User: The target is interleukin-2.

Target sequence: MYRMQLLSCIALTLAVLANSAPTSSSKRETQQQLKQLQMDLKLLLEGVNNNKNPKLSKILTFKINMPKKATELKHLQCLEEELKPLEEMLKNFLSKDIKELMSNINVTVLGLKGSETRFTCEYDNETETIVEFLNKWITFCQSIISTLT

Starting minibinder sequence: DMSIEQIKNHIKLYATFMKFLAESMQEAAEKKEEGWKEEIKQLAKMYKKASKTYIALNIALREALQ

The two are predicted to dock like this:
């Protein structure tokens, strides 16, 4: 991935800014982190959709947990908690660059979620495919970005 | 951290993945296409790693239920 080093630097910079947050700029920093997360999720979705491995095609039919509610930044806890099994299932069927992308997604989610919220994630009764999962969180990012503009 | 329900759901997900890996190893051994032995070695490595997480999740569930 030609942008992996740049994405890593941007994610690290945004995480530092979020932790030292001046009040008037924190909304803009949050928006930038959400745009980064959305782009990384779209790149991951593109990577899984363009892969021709029959085993990956089968894994993409697996049904995984969807958040019951995904309308606020604290709900990113639900994304964070699903990322570990998702990475483990996908990483050996995708390129090294996509594995690094999943690591960057984790860092960005931690920065956006905040460190001290004790939010217990509730999951929808209905599970969905990995593609539906990625689309859900991409839509979440757009929804929150629109609220901040 | 993780709720009891989330731990249960992850246990189910890892069980599904491990079943898929076992079936993939069986298929590779039946078809014997080029490189099948190396494919089985890679699938077994993934299975071993997934089983460690599966065991850890079962321990976490039992601790949460006490």
């Amino acid at each position: 991935m030609y942008r992996m080093q740049l994405l890593s630097c941007i994610a690290l910079t945004l995480a530092v800014l979020a932790n030292s947050a001046p009040t008037s700029s924190s909304k803009r920093e949050t928006q930038q982190q959400l745009k980064q997360l959305q782009m990384d999720l779209k790149l991951l979705l593109e990577g899984v959709n363009n892969n021709k491995n029959p085993k990956l095609s089968k894994i993409l039919t697996f049904k995984i947990n969807m958040p019951k509610k995904a309308t606020e930044l604290k709900h990113l806890q639900c994304l964070e908690e699903e990322l570990k099994p998702l990475e483990e299932m996908l990483k050996n069927f995708l390129s090294k660059d996509i594995k690094e992308l999943m690591s960057n997604i984790n860092v960005t989610v931690l920065g956006l979620k905040g460190s001290e919220t004790r939010f217990t994630c509730e999951y929808d009764n209905e599970t969905e495919t990995i593609v539906e999962f990625l689309n859900k969180w991409i839509t979440f990012c757009q929804s929150i970005i629109s609220t901040l503009t | 951290d993780m709720s009891i329900e989330q731990i249960k759901n992850h246990i189910k997900l890892y069980a599904t993945f491990m079943k898929f890996l076992a079936e993939s190893m069986q298929e590779a051994a039946e078809k014997k296409e080029e490189g099948w032995k190396e494919e089985i070695k890679q699938l077994a490595k993934m299975y071993k790693k997934a089983s460690k997480t599966y065991i850890a999740l079962n321990i976490a569930l039992r601790e949460a239920l006490q």

All structures and effects of sequence changes discussed here are computed predictions, not measurements.

The first round makes p.Ala50Arg in the binder's second helix. What happens?

Expert: The replacement is predicted to destabilize the complex severely. Ala50 has a backbone hydrogen bond with target Glu88, whereas the arginine variant cannot be placed reliably on the target. Although arginine could pair with glutamate, its long side chain may not fit here.

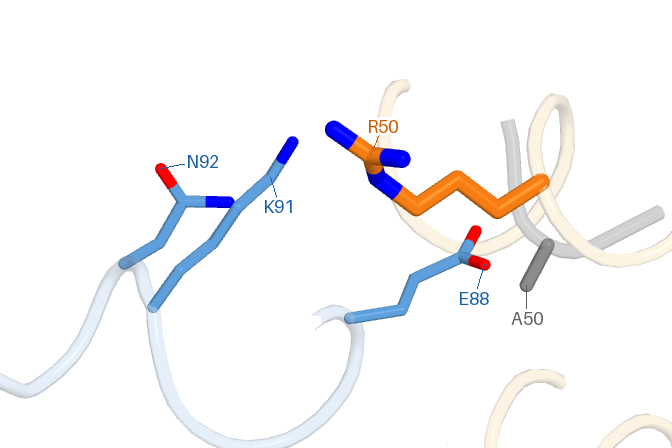
Binder p.Ala50Arg is overlaid on the parent pose, with the old side chain gray, the new one orange, and target Glu88, Lys91 and Asn92 blue. Each close-up shows one of several predicted models, with close polar atoms joined by dashes; the text goes by what most predictions agree on, which may be fewer bonds.

User: What about p.Ser3Glu, in the binder's opening loop?

Expert: Binding is predicted to weaken greatly. Ser3 only grazes target Thr120 and Cys121, yet with glutamate no dependable binding arrangement emerges. Such faint contacts do not explain the loss.

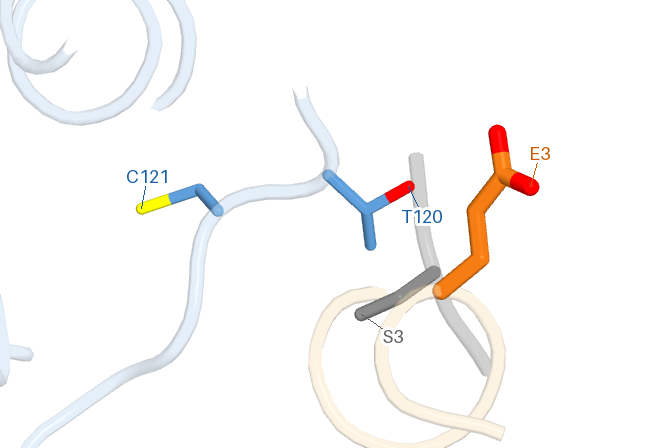
Binder p.Ser3Glu is laid onto the parent pose beside target Thr120 and Cys121.

User: How does p.Phe17Arg in the first helix fare?

Expert: It is computed to be highly unfavorable. Phe17 rests against target Phe62 and Met89, and the variant's placement is uncertain. These nonpolar neighbors probably suit an aromatic ring much better than a charge, which is costly to remove from water.

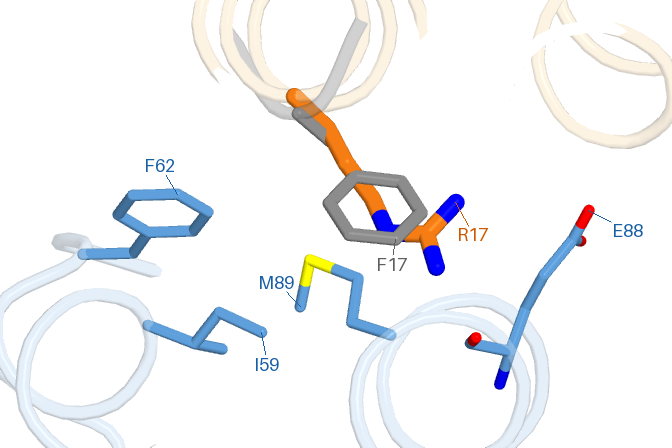
Target Ile59, Phe62, Glu88 and Met89 surround binder p.Phe17Arg, overlaid on the parent pose.

User: And p.Met46His in the second helix?

Expert: This variant is predicted to bind far more weakly. Met46 lies against target Asn92 and Phe93, while histidine leaves the docking unresolved. A rigid, polar ring may be a poor substitute for a flexible, nonpolar chain on this surface.

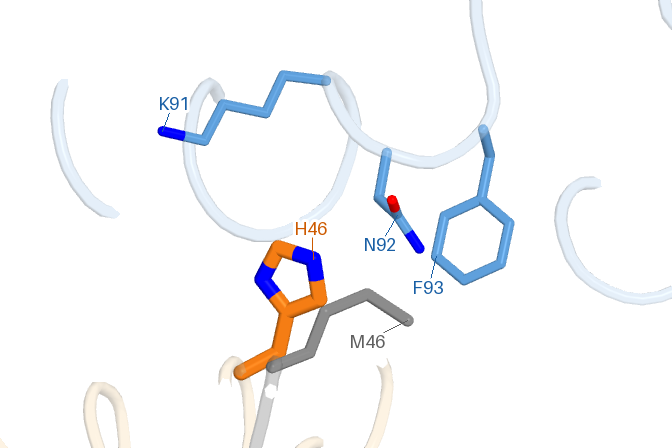
Binder p.Met46His appears with target Lys91, Asn92 and Phe93.

User: What does p.Leu43Gln do in that same helix?

Expert: It is predicted to be tolerated, with essentially no change. Leucine packs against target Lys55, whereas glutamine only brushes Lys55 and Phe93. New contacts may compensate: binder Phe17 meets target Glu88, binder Phe20 reaches target Phe93, and binder Ser24 hydrogen-bonds to target Lys55. The starting design remains the parent sequence.

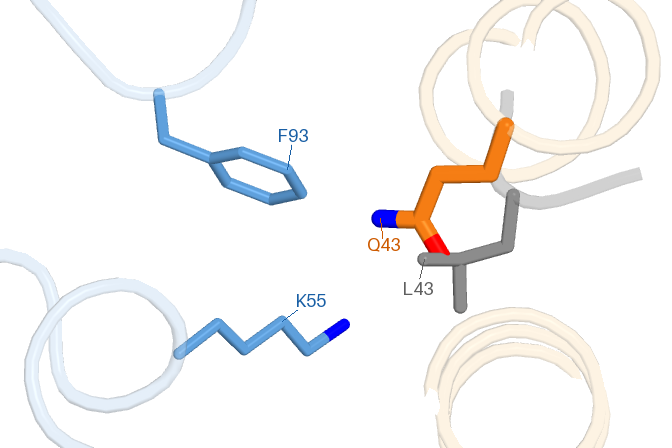
Binder p.Leu43Gln is shown near target Lys55 and Phe93.

User: The next round tries p.Asp1His at the binder's amino terminus. What follows?

Expert: The replacement is predicted to be very damaging. Asp1 makes only marginal contact with target Glu81, and the histidine variant has no trustworthy placement. The contacts offer no clear reason.

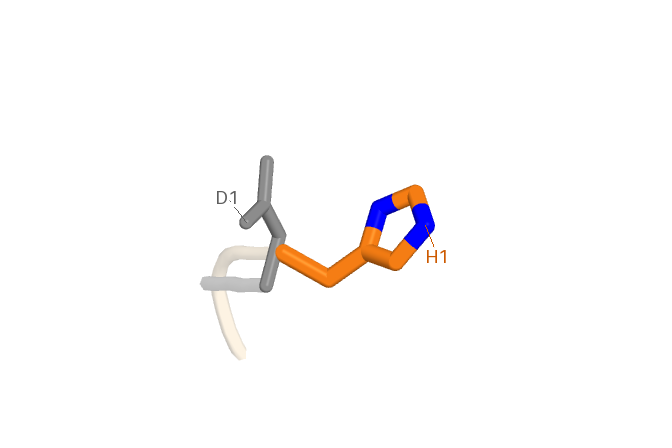
Binder p.Asp1His is overlaid on the parent pose, with no target residue close enough to draw.

User: What comes of p.Gln6Phe in the first helix?

Expert: It is predicted to weaken binding sharply. Gln6 both packs against and hydrogen-bonds to target Glu81 and Tyr123; with phenylalanine, the complex is poorly defined. The ring cannot supply those hydrogen bonds, and its bulk may add to the problem.

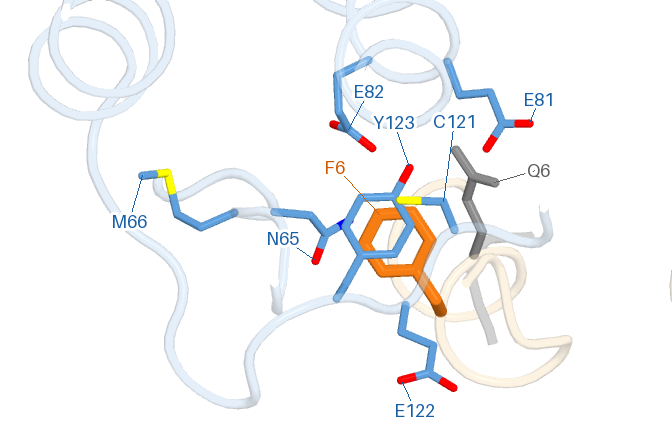
Binder p.Gln6Phe is laid onto the parent pose among target residues including Asn65, Glu81, Glu82 and Tyr123.

User: How about p.Phe17Tyr in the first helix?

Expert: This replacement is predicted to strengthen binding. Tyrosine keeps the packing against target Phe62 and Met89 and extends it to Glu88. Elsewhere, binder Gln6 gains a hydrogen bond to target Glu82, while binder Ala50 loses its backbone bond to target Glu88. Unlike arginine, tyrosine preserves the aromatic ring, and its hydroxyl plausibly suits the patch's polar border. The parent sequence now carries Tyr17.

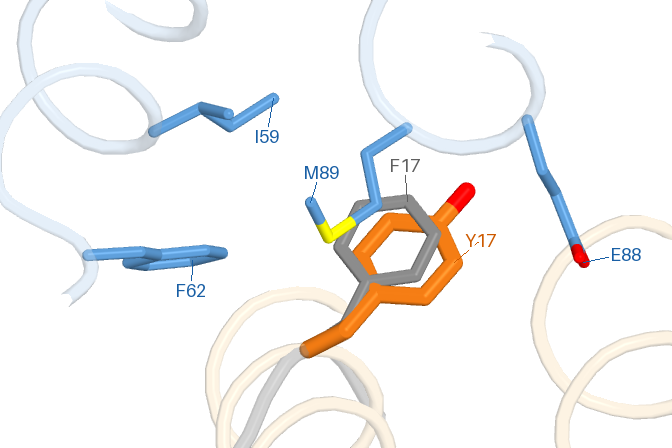
Binder p.Phe17Tyr appears with target Ile59, Phe62, Glu88 and Met89.

User: One helical turn along, what is the effect of p.Phe20Ala?

Expert: The effect is computed to be strongly unfavorable. Phe20 spans target Lys55, Lys58, Ile59, Phe62 and Phe93, but alanine reaches only Phe62. Binder Tyr14 picks up contact with target Met89, which apparently cannot make up for losing the ring's broad nonpolar surface.

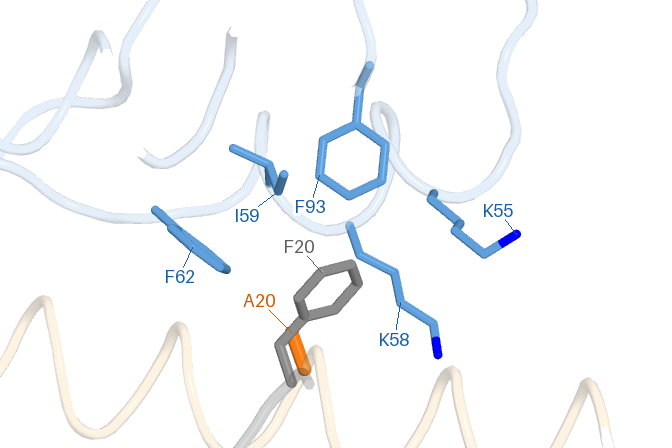
Binder p.Phe20Ala is shown with target Lys55, Lys58, Ile59, Phe62 and Phe93.

User: And p.Phe20Trp at the same position?

Expert: Tryptophan is predicted to destabilize the complex greatly. Phenylalanine's extensive packing gives way to an uncertain binding arrangement. Being aromatic appears insufficient, perhaps because the larger double ring does not fit among the same target side chains.

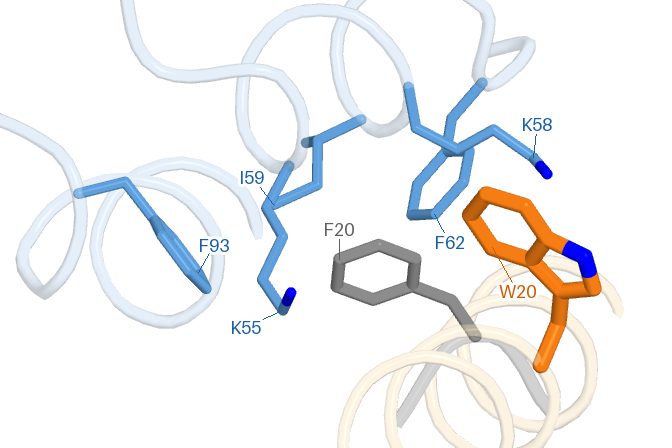
Binder p.Phe20Trp is overlaid on the parent pose amid target Lys55, Lys58, Ile59, Phe62 and Phe93.

User: What happens with p.Lys49Arg in the second helix?

Expert: Predicted binding stays about the same. Either side chain lies against target Glu88 and holds a positive charge near target Lys91, so any repulsion there probably persists. The parent sequence keeps lysine.

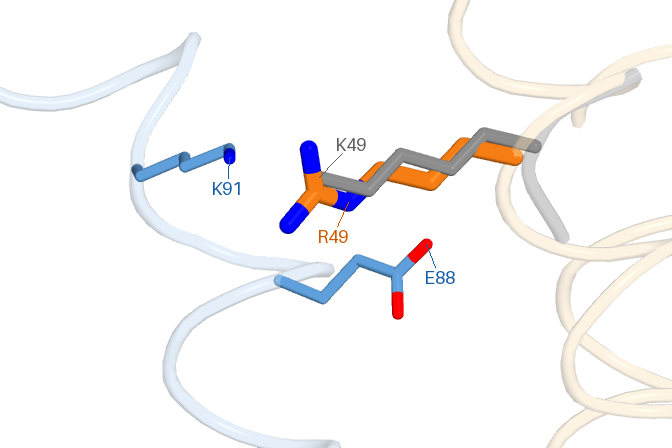
Target Glu88 and Lys91 are drawn beside binder p.Lys49Arg.

User: Next door, how does p.Ala50Asn fare?

Expert: It is computed to be neutral and is not carried forward. Alanine now only skims target Glu88, while asparagine packs against it and forms a hydrogen bond. Binder Lys49 gains a salt bridge to that glutamate and binder Tyr17 reaches target Phe93, but binder Tyr14 loses its packing and hydrogen bond with target Glu88. The glutamate seems simply to trade partners.

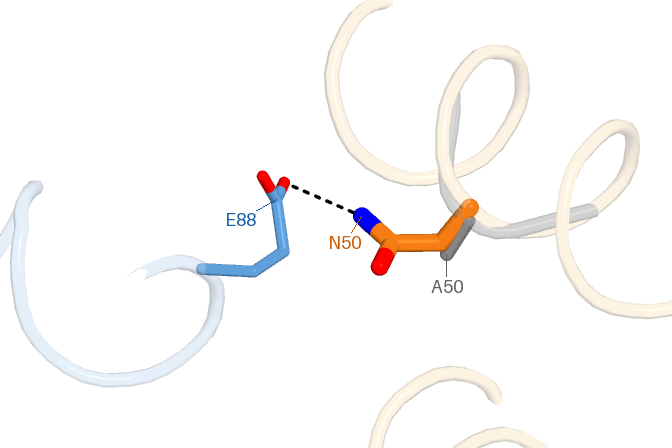
Binder p.Ala50Asn is shown next to target Glu88.

User: Back in the first helix, what does p.Phe20Val do?

Expert: The variant is predicted to bind much more weakly. Of phenylalanine's target partners, valine retains only Lys58. Binder Tyr14 gains contact with target Met89 and binder Glu23 forms a salt bridge with target Lys58, while binder Leu13 loses target Pro85. Valine is hydrophobic, but probably too short to cover this site.

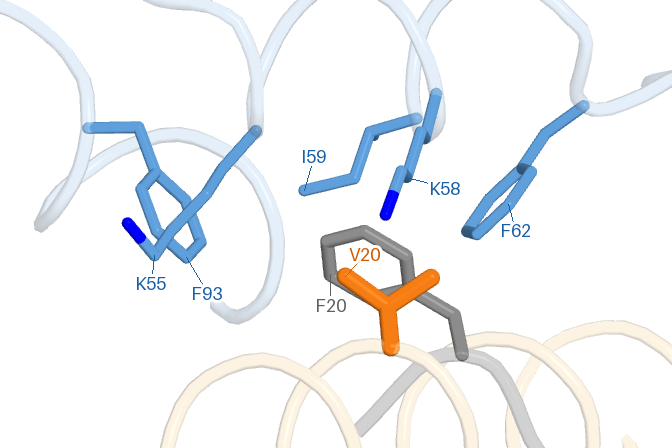
Target Lys55, Lys58, Ile59, Phe62 and Phe93 frame binder p.Phe20Val.

User: What about p.Met46Leu in the second helix?

Expert: Leucine is predicted to be tolerated, without benefit. It keeps methionine's contact with target Asn92 but loses Phe93, while binder Tyr14 gains target Met89. Taken with the histidine round, this suggests that a nonpolar, aliphatic chain matters more than reaching target Phe93. Met46 stays.

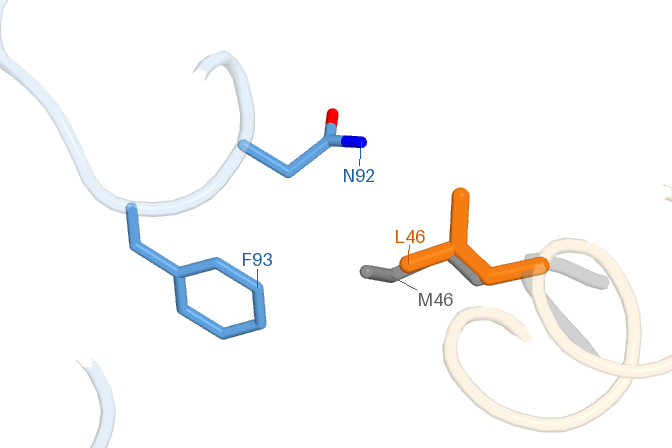
Binder p.Met46Leu appears beside target Asn92 and Phe93.

User: How does p.Glu5Lys, early in the first helix, turn out?

Expert: The computed effect is negligible. Both residues lean against target Tyr123, and lysine adds hydrogen bonds to that residue's backbone and to target Asn125. Such bonds may merely replace ones made with water. The parent sequence retains Glu5.

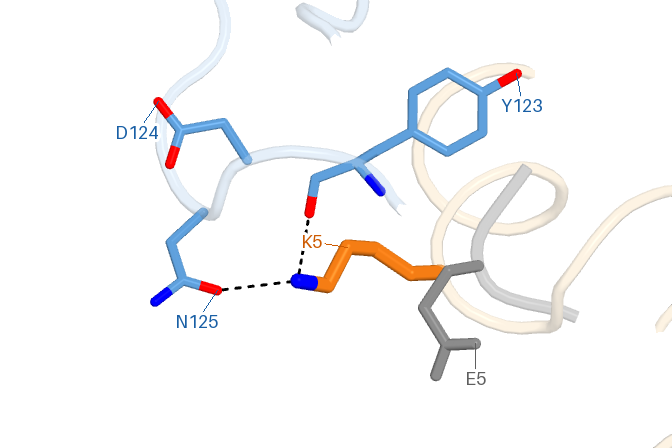
Binder p.Glu5Lys is drawn with target Tyr123, Asp124 and Asn125.

User: What is the result of p.His10Arg in the same helix?

Expert: Arginine is predicted to stabilize the complex. Histidine's hydrogen bond to target Glu82 becomes a salt bridge, and packing against target Pro85 remains. Arginine's more dependable positive charge likely suits this acidic partner.

Other shifts may contribute. Binder Asn9 moves its packing from target Asn65 to Thr127, binder Tyr14 meets target Met89, and binder Glu23 forms a salt bridge with target Lys58, although binder Gln6 loses its hydrogen bond to target Glu82. Arg10 joins Tyr17 in the parent sequence.

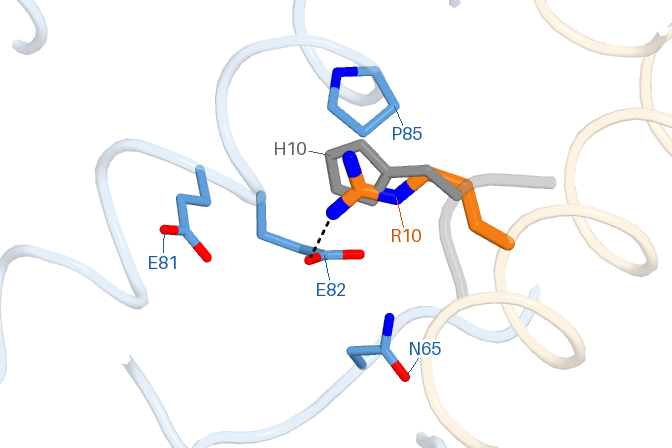
Binder p.His10Arg is shown with target Asn65, Glu81, Glu82 and Pro85.

User: And p.Phe20Ile, further along that helix?

Expert: It is predicted to be severely damaging. Isoleucine holds on to target Lys58 and Phe62 but gives up Lys55, Ile59 and Phe93. A branched chain apparently cannot reproduce the reach and flat shape of the phenyl ring.

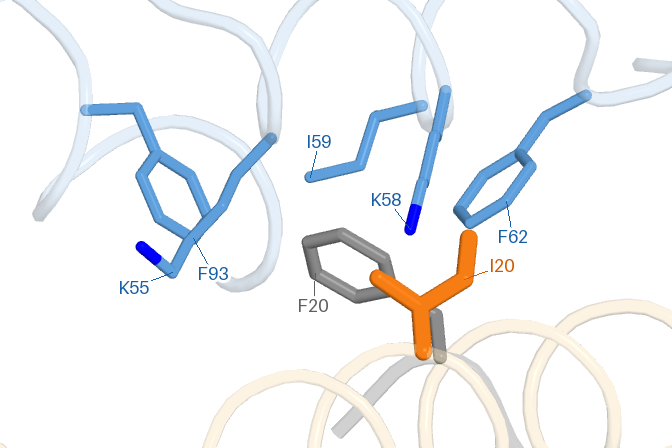
Binder p.Phe20Ile sits among target Lys55, Lys58, Ile59, Phe62 and Phe93.

User: What does p.Gln42Lys do in the second helix?

Expert: It leaves predicted binding essentially unchanged. Glutamine scarcely reaches target Asn92, whereas lysine settles against it. Meanwhile, the salt bridge between binder Glu23 and target Lys58 disappears, possibly offsetting the gain. The replacement is not kept.

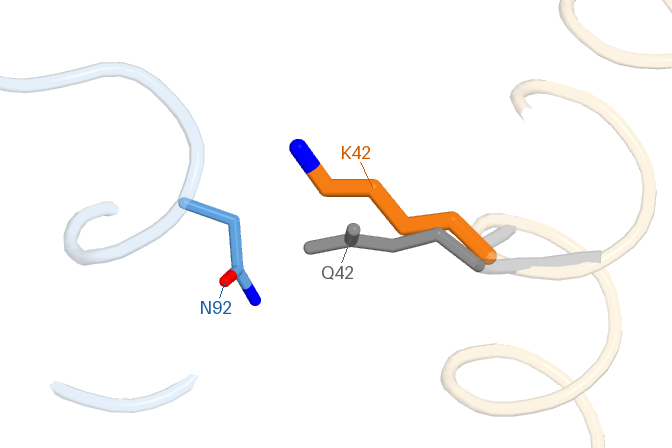
Target Asn92 is drawn beside binder p.Gln42Lys.

User: How does p.Leu13Gly in the first helix fare?

Expert: Glycine is predicted to weaken binding drastically. Leu13 nestles among target Phe62, Ile64, Pro85 and Met89, while glycine makes only a glancing contact with Met89. Removing the side chain probably leaves a hydrophobic gap, and glycine's flexibility may also loosen the helix.

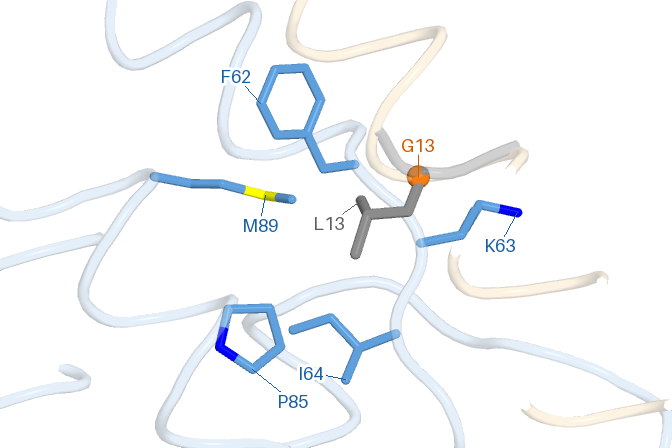
Binder p.Leu13Gly appears with target Phe62, Lys63, Ile64, Pro85 and Met89.

User: Which design is best overall?

Expert: The one carrying p.Phe17Tyr and p.His10Arg, which is predicted to bind far more tightly than the starting design and has a confidently modelled interface.

Final sequence: DMSIEQIKNRIKLYATYMKFLAESMQEAAEKKEEGWKEEIKQLAKMYKKASKTYIALNIALREALQ

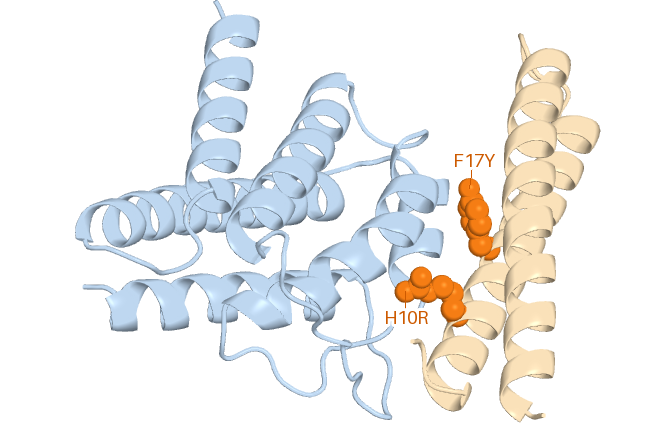
The whole final complex shows the target in pale blue and the binder in pale orange, with binder Arg10 and Tyr17 as orange spheres.

User: What does this target want from a binder?

Expert: The predictions favor a closely fitted hydrophobic face on the binder's first helix, where Leu13, Thr16, Tyr17 and Phe20 gather around target Phe62. Position 13 appears to need nonpolar bulk, and position 17 an aromatic ring, preferably tyrosine. At position 20, phenylalanine far outperforms every smaller, branched or larger alternative tried.

Around that core, they favor complementary polar groups, notably arginine at binder position 10 opposite target Glu82. The final model also has hydrogen bonds from binder Asn9 and Tyr14 to target Asn65 and Glu88, respectively, and salt bridges from binder Glu23 and Glu39 to target Lys58 and Lys55, though no round tests these directly. Glutamine is worth keeping at binder position 6, beside target Tyr123, and methionine or leucine suits position 46, against target Asn92.

The predictions argue against glycine at binder position 13, arginine at 17 or 50, phenylalanine at 6 and histidine at 46. They also disfavor histidine at 1 and glutamate at 3, for unclear reasons. The extra contacts seen at positions 5, 42 and 50 bring no computed gain, so the priority is to preserve the core's fit and match the charges beside it.